# Nanobody substitutions against tail completion protein gp17

The target is tail completion protein gp17 from Enterobacteriaceae: MTEADIYLPLSGLAGGQVYPYVAPLSPDGNVSISPPWLVFSLPQENSADVFCGAAESMTTIQIDVYALTVDDARELRRLAIDALTTLGITEIRKYQDYEPDSRLYRSTFEASITW

The starting nanobody, numbered sequentially along its chain, is: QVQLQESGGGLVQPGGSLRLSCAASGRTISNFPASWFRQAPGKEREFVATANPNGDIKFYADSVQGRFTVSRDNAKNTVYLQMNSLKPEDTAVYYCAIVEALSVFSSTEYWGQGTQVTVSS

In silico complex, binder last:
Amino acid sequence: MTEADIYLPLSGLAGGQVYPYVAPLSPDGNVSISPPWLVFSLPQENSADVFCGAAESMTTIQIDVYALTVDDARELRRLAIDALTTLGITEIRKYQDYEPDSRLYRSTFEASITW
Amino acid sequence: QVQLQESGGGLVQPGGSLRLSCAASGRTISNFPASWFRQAPGKEREFVATANPNGDIKFYADSVQGRFTVSRDNAKNTVYLQMNSLKPEDTAVYYCAIVEALSVFSSTEYWGQGTQVTVSS
């Protein structure tokens, strides 16, 4: 399970503005692109060795969607969840927030993939 | 509609190099992610490499990391795959694919017909 496995299903969302870990930044440290955009990360990976069989690994994924309206952020998050269903995501946890400094809505989900 | 045509395949000895090209027509593809996939006989199609629209973010399959380089020349509306240190296991039909964003909420895929790469002594 790598970043490519997450990027490919998501790559057509948000007008193609899909990035690993951090959106593009300008020299002053502000995001240099216009919303909406999507950031994904793989913050945790655990492996369990089974005594008499193949090892089982679990990866946690996190997806953050940034948009000018809460409705757009939520819809893109829904589409991102749908795009990742072929990976067998489970334990979906959703969060909604607003970033005052950037004046953007952020729709987030975390999920688990066993592989 | 976008039409994609791969070229540059052929027969090469192990350790050799090839450069594949994927020329797009019908529409500019500079705003679309571009990817290379391959399919060996009797196997499923597998991912090789991808570049985002700018080409500044690239991902590679583990099996080709360090040997293959994806790039794009948006002025020529073309995507490339430089394949170095080729192995017999790289023998496959190589396909170019792009993802067109129709809106912020929807996209579609375009695929080429493929080019054969054969790595053998």

All structures and binding outcomes here are computed predictions, with none measured.

## 1. F105G

The binder's F105, in CDR3, rests against the target's helical residues D72, E75, L76 and L79. Does F105G raise predicted binding?

It doesn't; it lowers it sharply, and no reliable complex emerges. Glycine has no side chain to cover the leucines, which suggests that the ring is a major hydrophobic anchor.

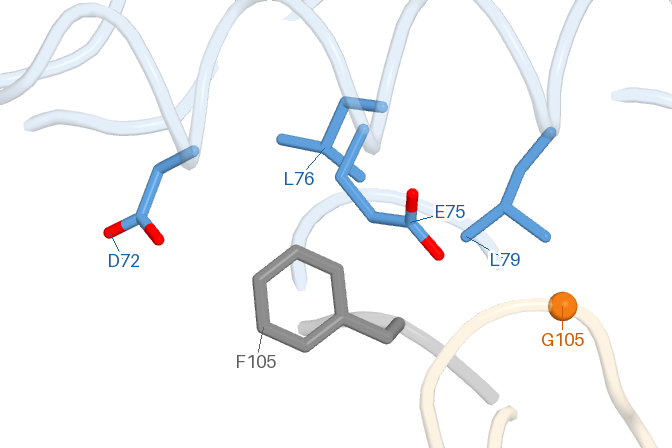
F105G laid onto the earlier design's pose near target D72, E75, L76 and L79, with the old side chain gray, the new one orange and target residues blue. Here and below, any dashes link polar atoms that lie close in one sampled model; a bond that most other predictions lack is treated as absent in the text.

## 2. N54S+I57V+S107A

The binder's N54 has no consistent target contact, its I57 lies against target Y19 and P20, and its S107 meets target G12. Is the N54S+I57V+S107A variant expected to bind worse?

No, better, and it becomes the parent sequence. V57 and A107 keep the same partners, and S54 stays uninvolved. Compact nonpolar side chains may suit these surfaces, but no single substitution can be credited.

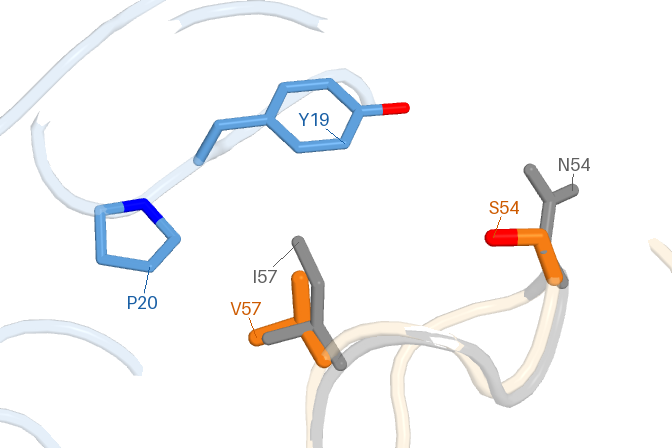
I57V and N54S, shown with target Y19 and P20.

## 3. T50Y+F59L+V104Y

In CDR2, T50 touches target Y7 and L8, while F59 spans target E3, A4, Y7, P20 and F40. In CDR3, V104 contacts target A14 and P36, with a backbone hydrogen bond to A14. If the parent sequence acquires T50Y+F59L+V104Y, which way does predicted binding move?

Steeply downward, and the pose shifts. Y50 keeps only Y7, and L59 only E3 and P20. Y104 touches P36, hydrogen-bonds to target D72 and moves its backbone bond to target G15.

Elsewhere, binder F37 gains target L8, and binder F105 and A107 form backbone bonds to target A14 and G12, respectively. Binder P33 loses target S11, and binder V57 loses target Y19. The new hydrogen bonds apparently cannot repay the disrupted fit.

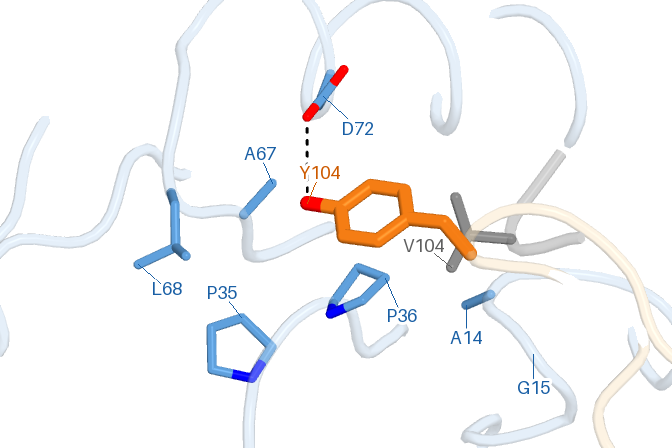
V104Y, shown with target A14, G15, P35, P36, A67, L68 and D72.

## 4. P53L+F105L+A107I

The binder's P53 grazes target Y7 and G16, F105 covers the helical patch around target L76, and A107 meets target G12. Does P53L+F105L+A107I strengthen modelled binding?

It weakens it greatly, leaving no dependable pose. Leucine may be a poor stand-in for the broad ring at 105, or the larger residues at 53 and 107 may crowd the target's glycines.

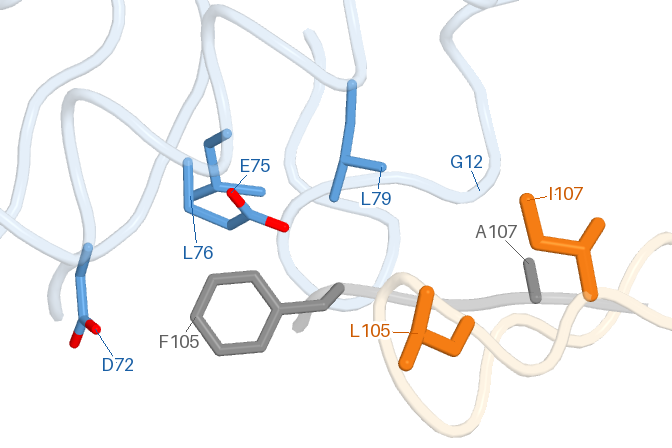
F105L and A107I laid onto the earlier design's pose, with target G12, D72, E75, L76 and L79.

## 5. P33D+N52S+A101S

The binder's P33 sits against target S11, N52 brushes target Y7 and Y19, and A101 meets target G15. Is P33D+N52S+A101S predicted to bind worse?

Yes, far worse, with no convincing placement on the target. Putting charged or polar groups at the nonpolar contact positions 33 and 101 could be costly, though N52S may also contribute.

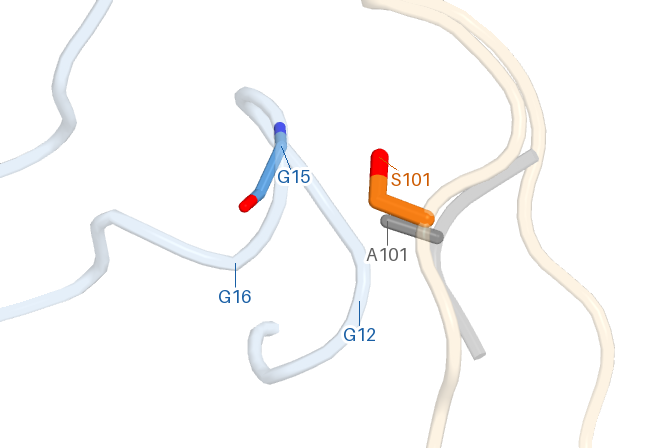
A101S, shown with target G12, G15 and G16.

## 6. A101P

The binder's A101 lies against G15 in a target loop. With A101P alone, where does computed binding go?

Upward, and the substitution joins the parent sequence. P101 still contacts G15. Since proline restricts backbone motion, it may hold CDR3 in a shape that fits this loop.

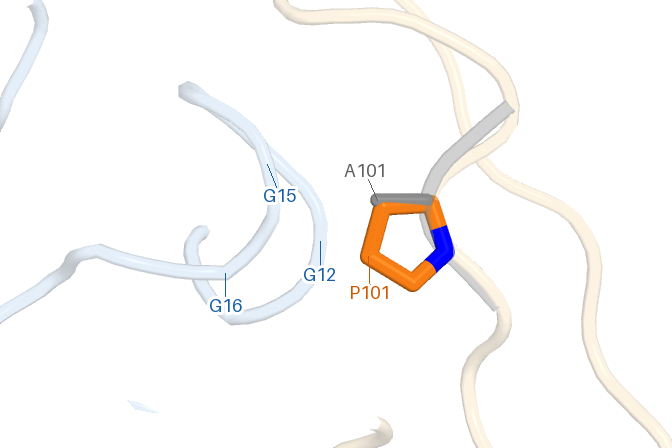
A101P, shown with target G12, G15 and G16.

## 7. E100F

The binder's E100, in CDR3, makes no lasting contact with the target. Does E100F improve predicted binding?

No, it reduces it substantially. F100 makes no lasting contact either, so the contacts do not explain the loss.

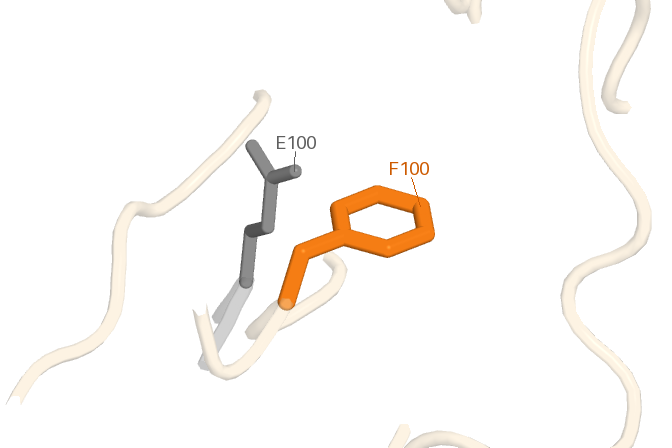
E100F, with no target residue close enough to draw.

## 8. S106T

The binder's S106 only skims target G12. Is the S106T variant expected to bind worse?

No, about equally, and the parent sequence keeps its serine. T106 skims G12 too, suggesting room for an extra methyl group but no benefit from it.

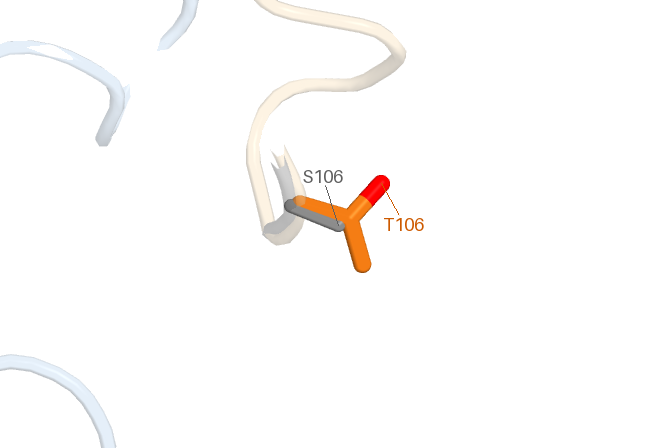
S106T, with no target residue near enough to show.

## 9. D56S+F105D+A107T

The binder's D56 lightly touches target Y19 and P24, F105 lies across target D72, E75, L76 and L79, and A107 meets target G12. If the parent sequence takes on D56S+F105D+A107T, how does modelled binding respond?

It falls a long way, and the complex cannot be placed with confidence. Aspartate at 105 would bring negative charge to an acidic and hydrophobic patch. That is a plausible cause, although the other substitutions are not tested separately.

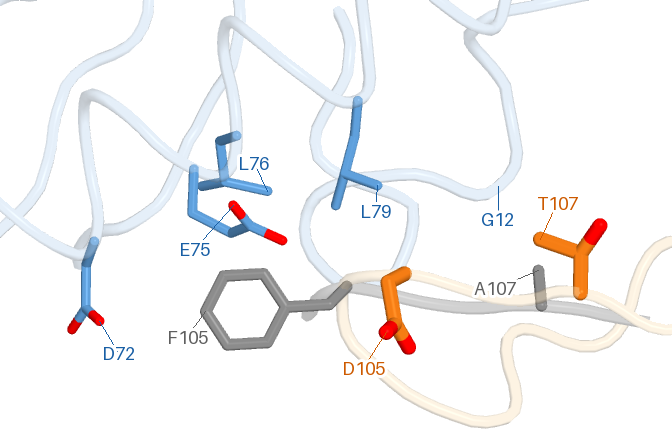
F105D and A107T, shown with target G12, D72, E75, L76 and L79.

## 10. S35D

The binder's S35, in CDR1, makes glancing contact with target L8. Does S35D raise predicted binding?

It doesn't; it lowers it heavily. D35 retains the glancing contact, so the cost may come from partly burying a charge beside the leucine.

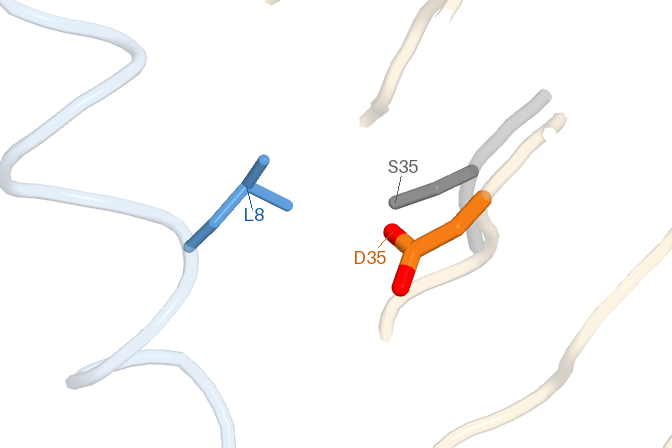
S35D, shown with target L8.

## 11. S106L

The binder's S106 sits at the fringe of the interface, just reaching target G12. Is S106L predicted to weaken binding?

Yes, it does. L106 has no consistent target contact. Given that threonine is tolerated, this position may prefer a small polar side chain to a larger hydrophobic one with nothing to cover.

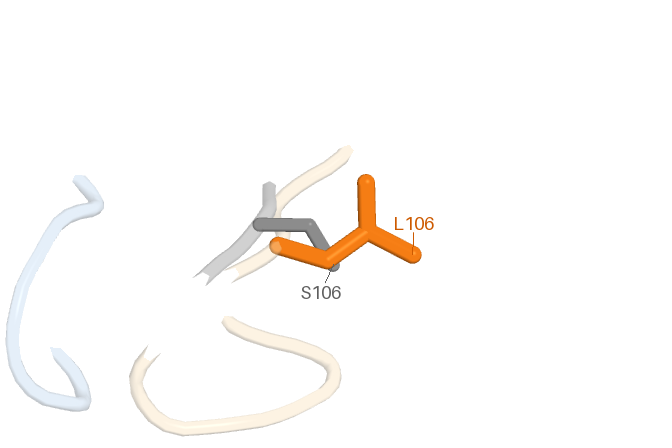
S106L, with no target residue within drawing range.

## 12. V99I+V104T+T108K

The binder's V99 brushes target S11 and G12, V104 contacts target A14 and P36, and T108 has no regular partner. Which direction does V99I+V104T+T108K take computed binding?

Downward. I99 keeps its light contacts, and K108 finds no partner. T104 preserves the backbone bond to A14 but trades its packing against A14 and P36 for target L76. A polar hydroxyl may suit that nonpolar spot less well, though any of the substitutions could be responsible.

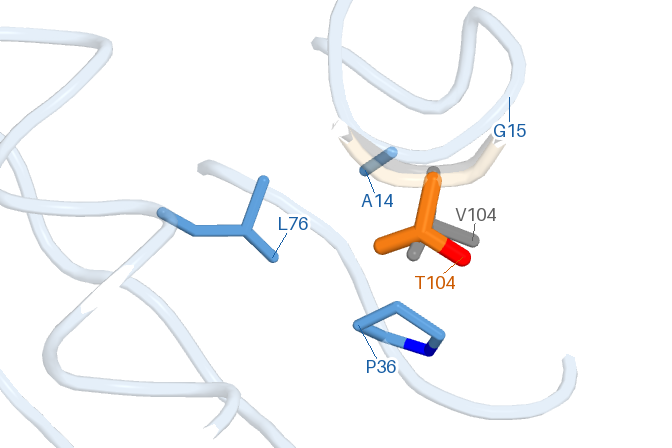
V104T, shown with target A14, G15, P36 and L76.

## 13. N52E+V57L+V104K

The binder's N52 grazes target Y7 and Y19, V57 rests against target Y19 and P20, and V104 against target A14 and P36. Does N52E+V57L+V104K increase predicted binding?

No, it decreases it severely, and no trustworthy pose remains. Long charged side chains at 52 and 104 may fit poorly against these largely nonpolar surfaces. The effect of V57L cannot be separated from theirs.

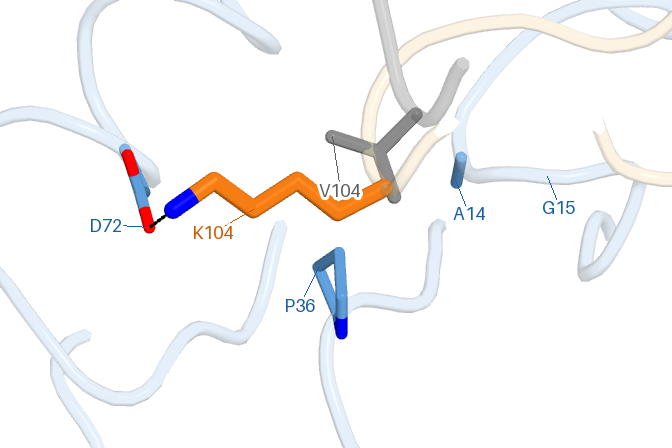
V104K, shown with target A14, G15, P36 and D72.

## 14. N52L

The binder's N52 has only slight contact with target Y7 and Y19. Is the N52L variant expected to bind worse?

Yes, much worse, with no settled binding position. Every variant replacing this asparagine fares badly, and here it is the only change. Its amide may support the shape of CDR2, a role that its target contacts would not reveal.

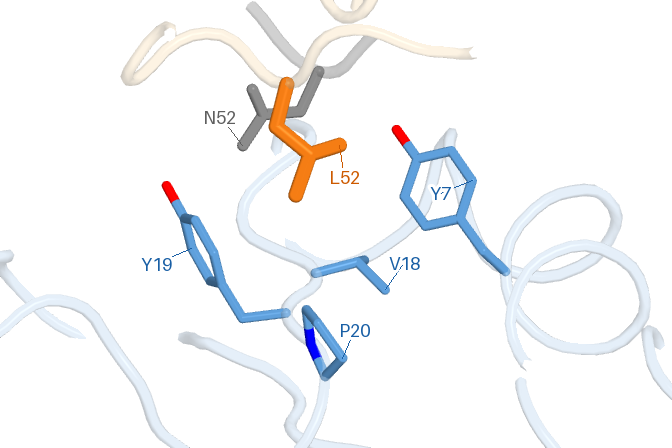
N52L, shown with target Y7, V18, Y19 and P20.

## 15. V57A+P101G+V104I

The binder's V57 meets target Y19 and P20, P101 meets target G15, and V104 meets target A14 and P36. Should the parent sequence acquire V57A+P101G+V104I, which way would predicted binding move?

Far downward, with no credible complex. Alanine offers less surface, glycine loosens the loop, and isoleucine adds bulk at a close contact. Each could plausibly contribute.

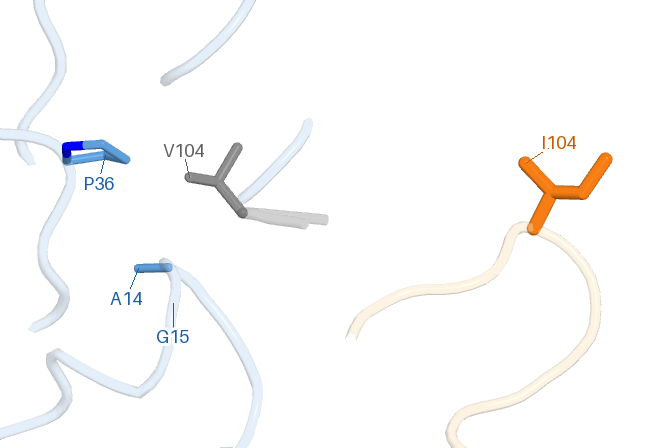
V104I laid onto the earlier design's pose, with target A14, G15 and P36.

## 16. F59I

The binder's F59 reaches from the target's helical E3, A4 and Y7 to its strand residues P20 and F40. Does F59I raise modelled binding?

It doesn't; it lowers it. I59 keeps the helix contacts but loses P20 and F40. Hydrophobicity alone seems insufficient, as the aromatic ring appears necessary to span both surfaces.

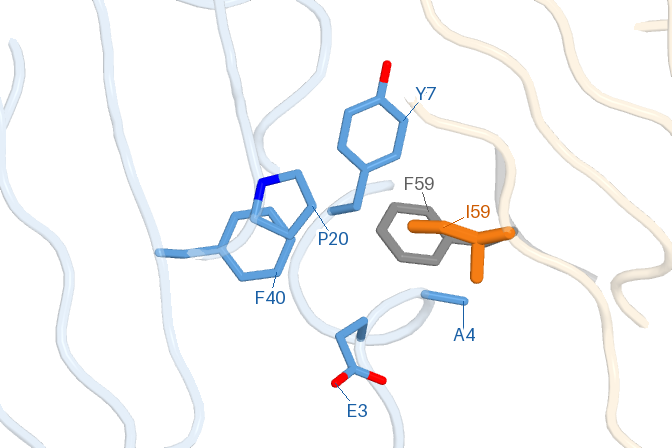
F59I, shown with target E3, A4, Y7, P20 and F40.

## 17. F32S+E100F+T108E

None of the binder's F32, E100 and T108 touches the target consistently. Is F32S+E100F+T108E predicted to bind worse?

No, better, and all three substitutions are kept. The new residues still make no steady target contact, but binder P53 now settles against target G16.

E100F alone does badly on this same parent sequence, so its effect evidently depends on its companions. Perhaps removing the ring at 32 makes room for one at 100, or E108 replaces the lost charge. The contacts do not decide between these ideas.

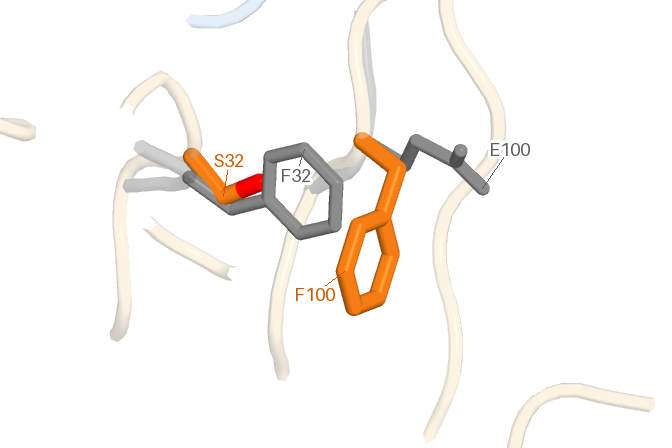
F32S and E100F, with no target residue close enough to draw.

## What the predictions favor

The best design carries F32S+N54S+I57V+E100F+A101P+S107A+T108E and is predicted to bind far better than the start, with a confidently modelled interface.

Its sequence is: QVQLQESGGGLVQPGGSLRLSCAASGRTISNSPASWFRQAPGKEREFVATANPSGDVKFYADSVQGRFTVSRDNAKNTVYLQMNSLKPEDTAVYYCAIVFPLSVFSAEEYWGQGTQVTVSS

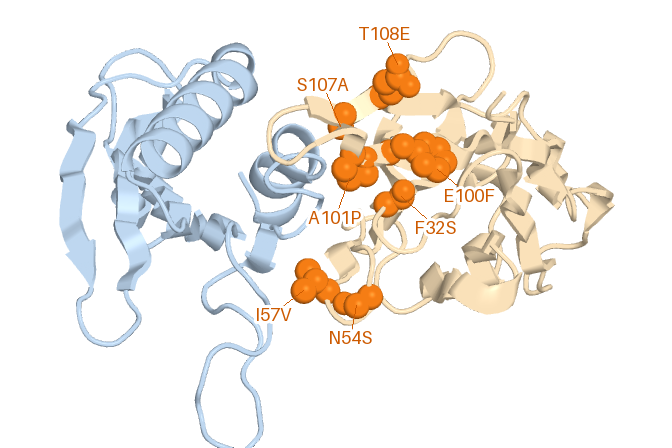
The final complex, with the target pale blue, the binder pale orange and side chains that differ from the start as orange spheres.

The predictions favor aromatic rings at binder positions 105 and 59. F105 covers target D72, E75, L76 and L79, while F59 bridges the target's first helix to P20 and F40. Binder F47 and T50 share that helix around target L8, and binder P33 meets target S11.

Along the target's glycine-rich loop, the favored binder residues are compact and nonpolar: A107 against G12, P101 against G15, P53 against G16, and V104 against A14, with its backbone hydrogen bond. Binder V57 similarly covers target Y19 and P20. Of these, only the proline at 101 has its benefit isolated.

The predictions argue against shrinking either aromatic anchor, placing aspartate beside target L8, replacing binder N52, or putting a bulky hydrophobic residue at binder position 106. Positions that do not touch the target also matter, and phenylalanine at binder position 100 is favored only in the company of S32 and E108.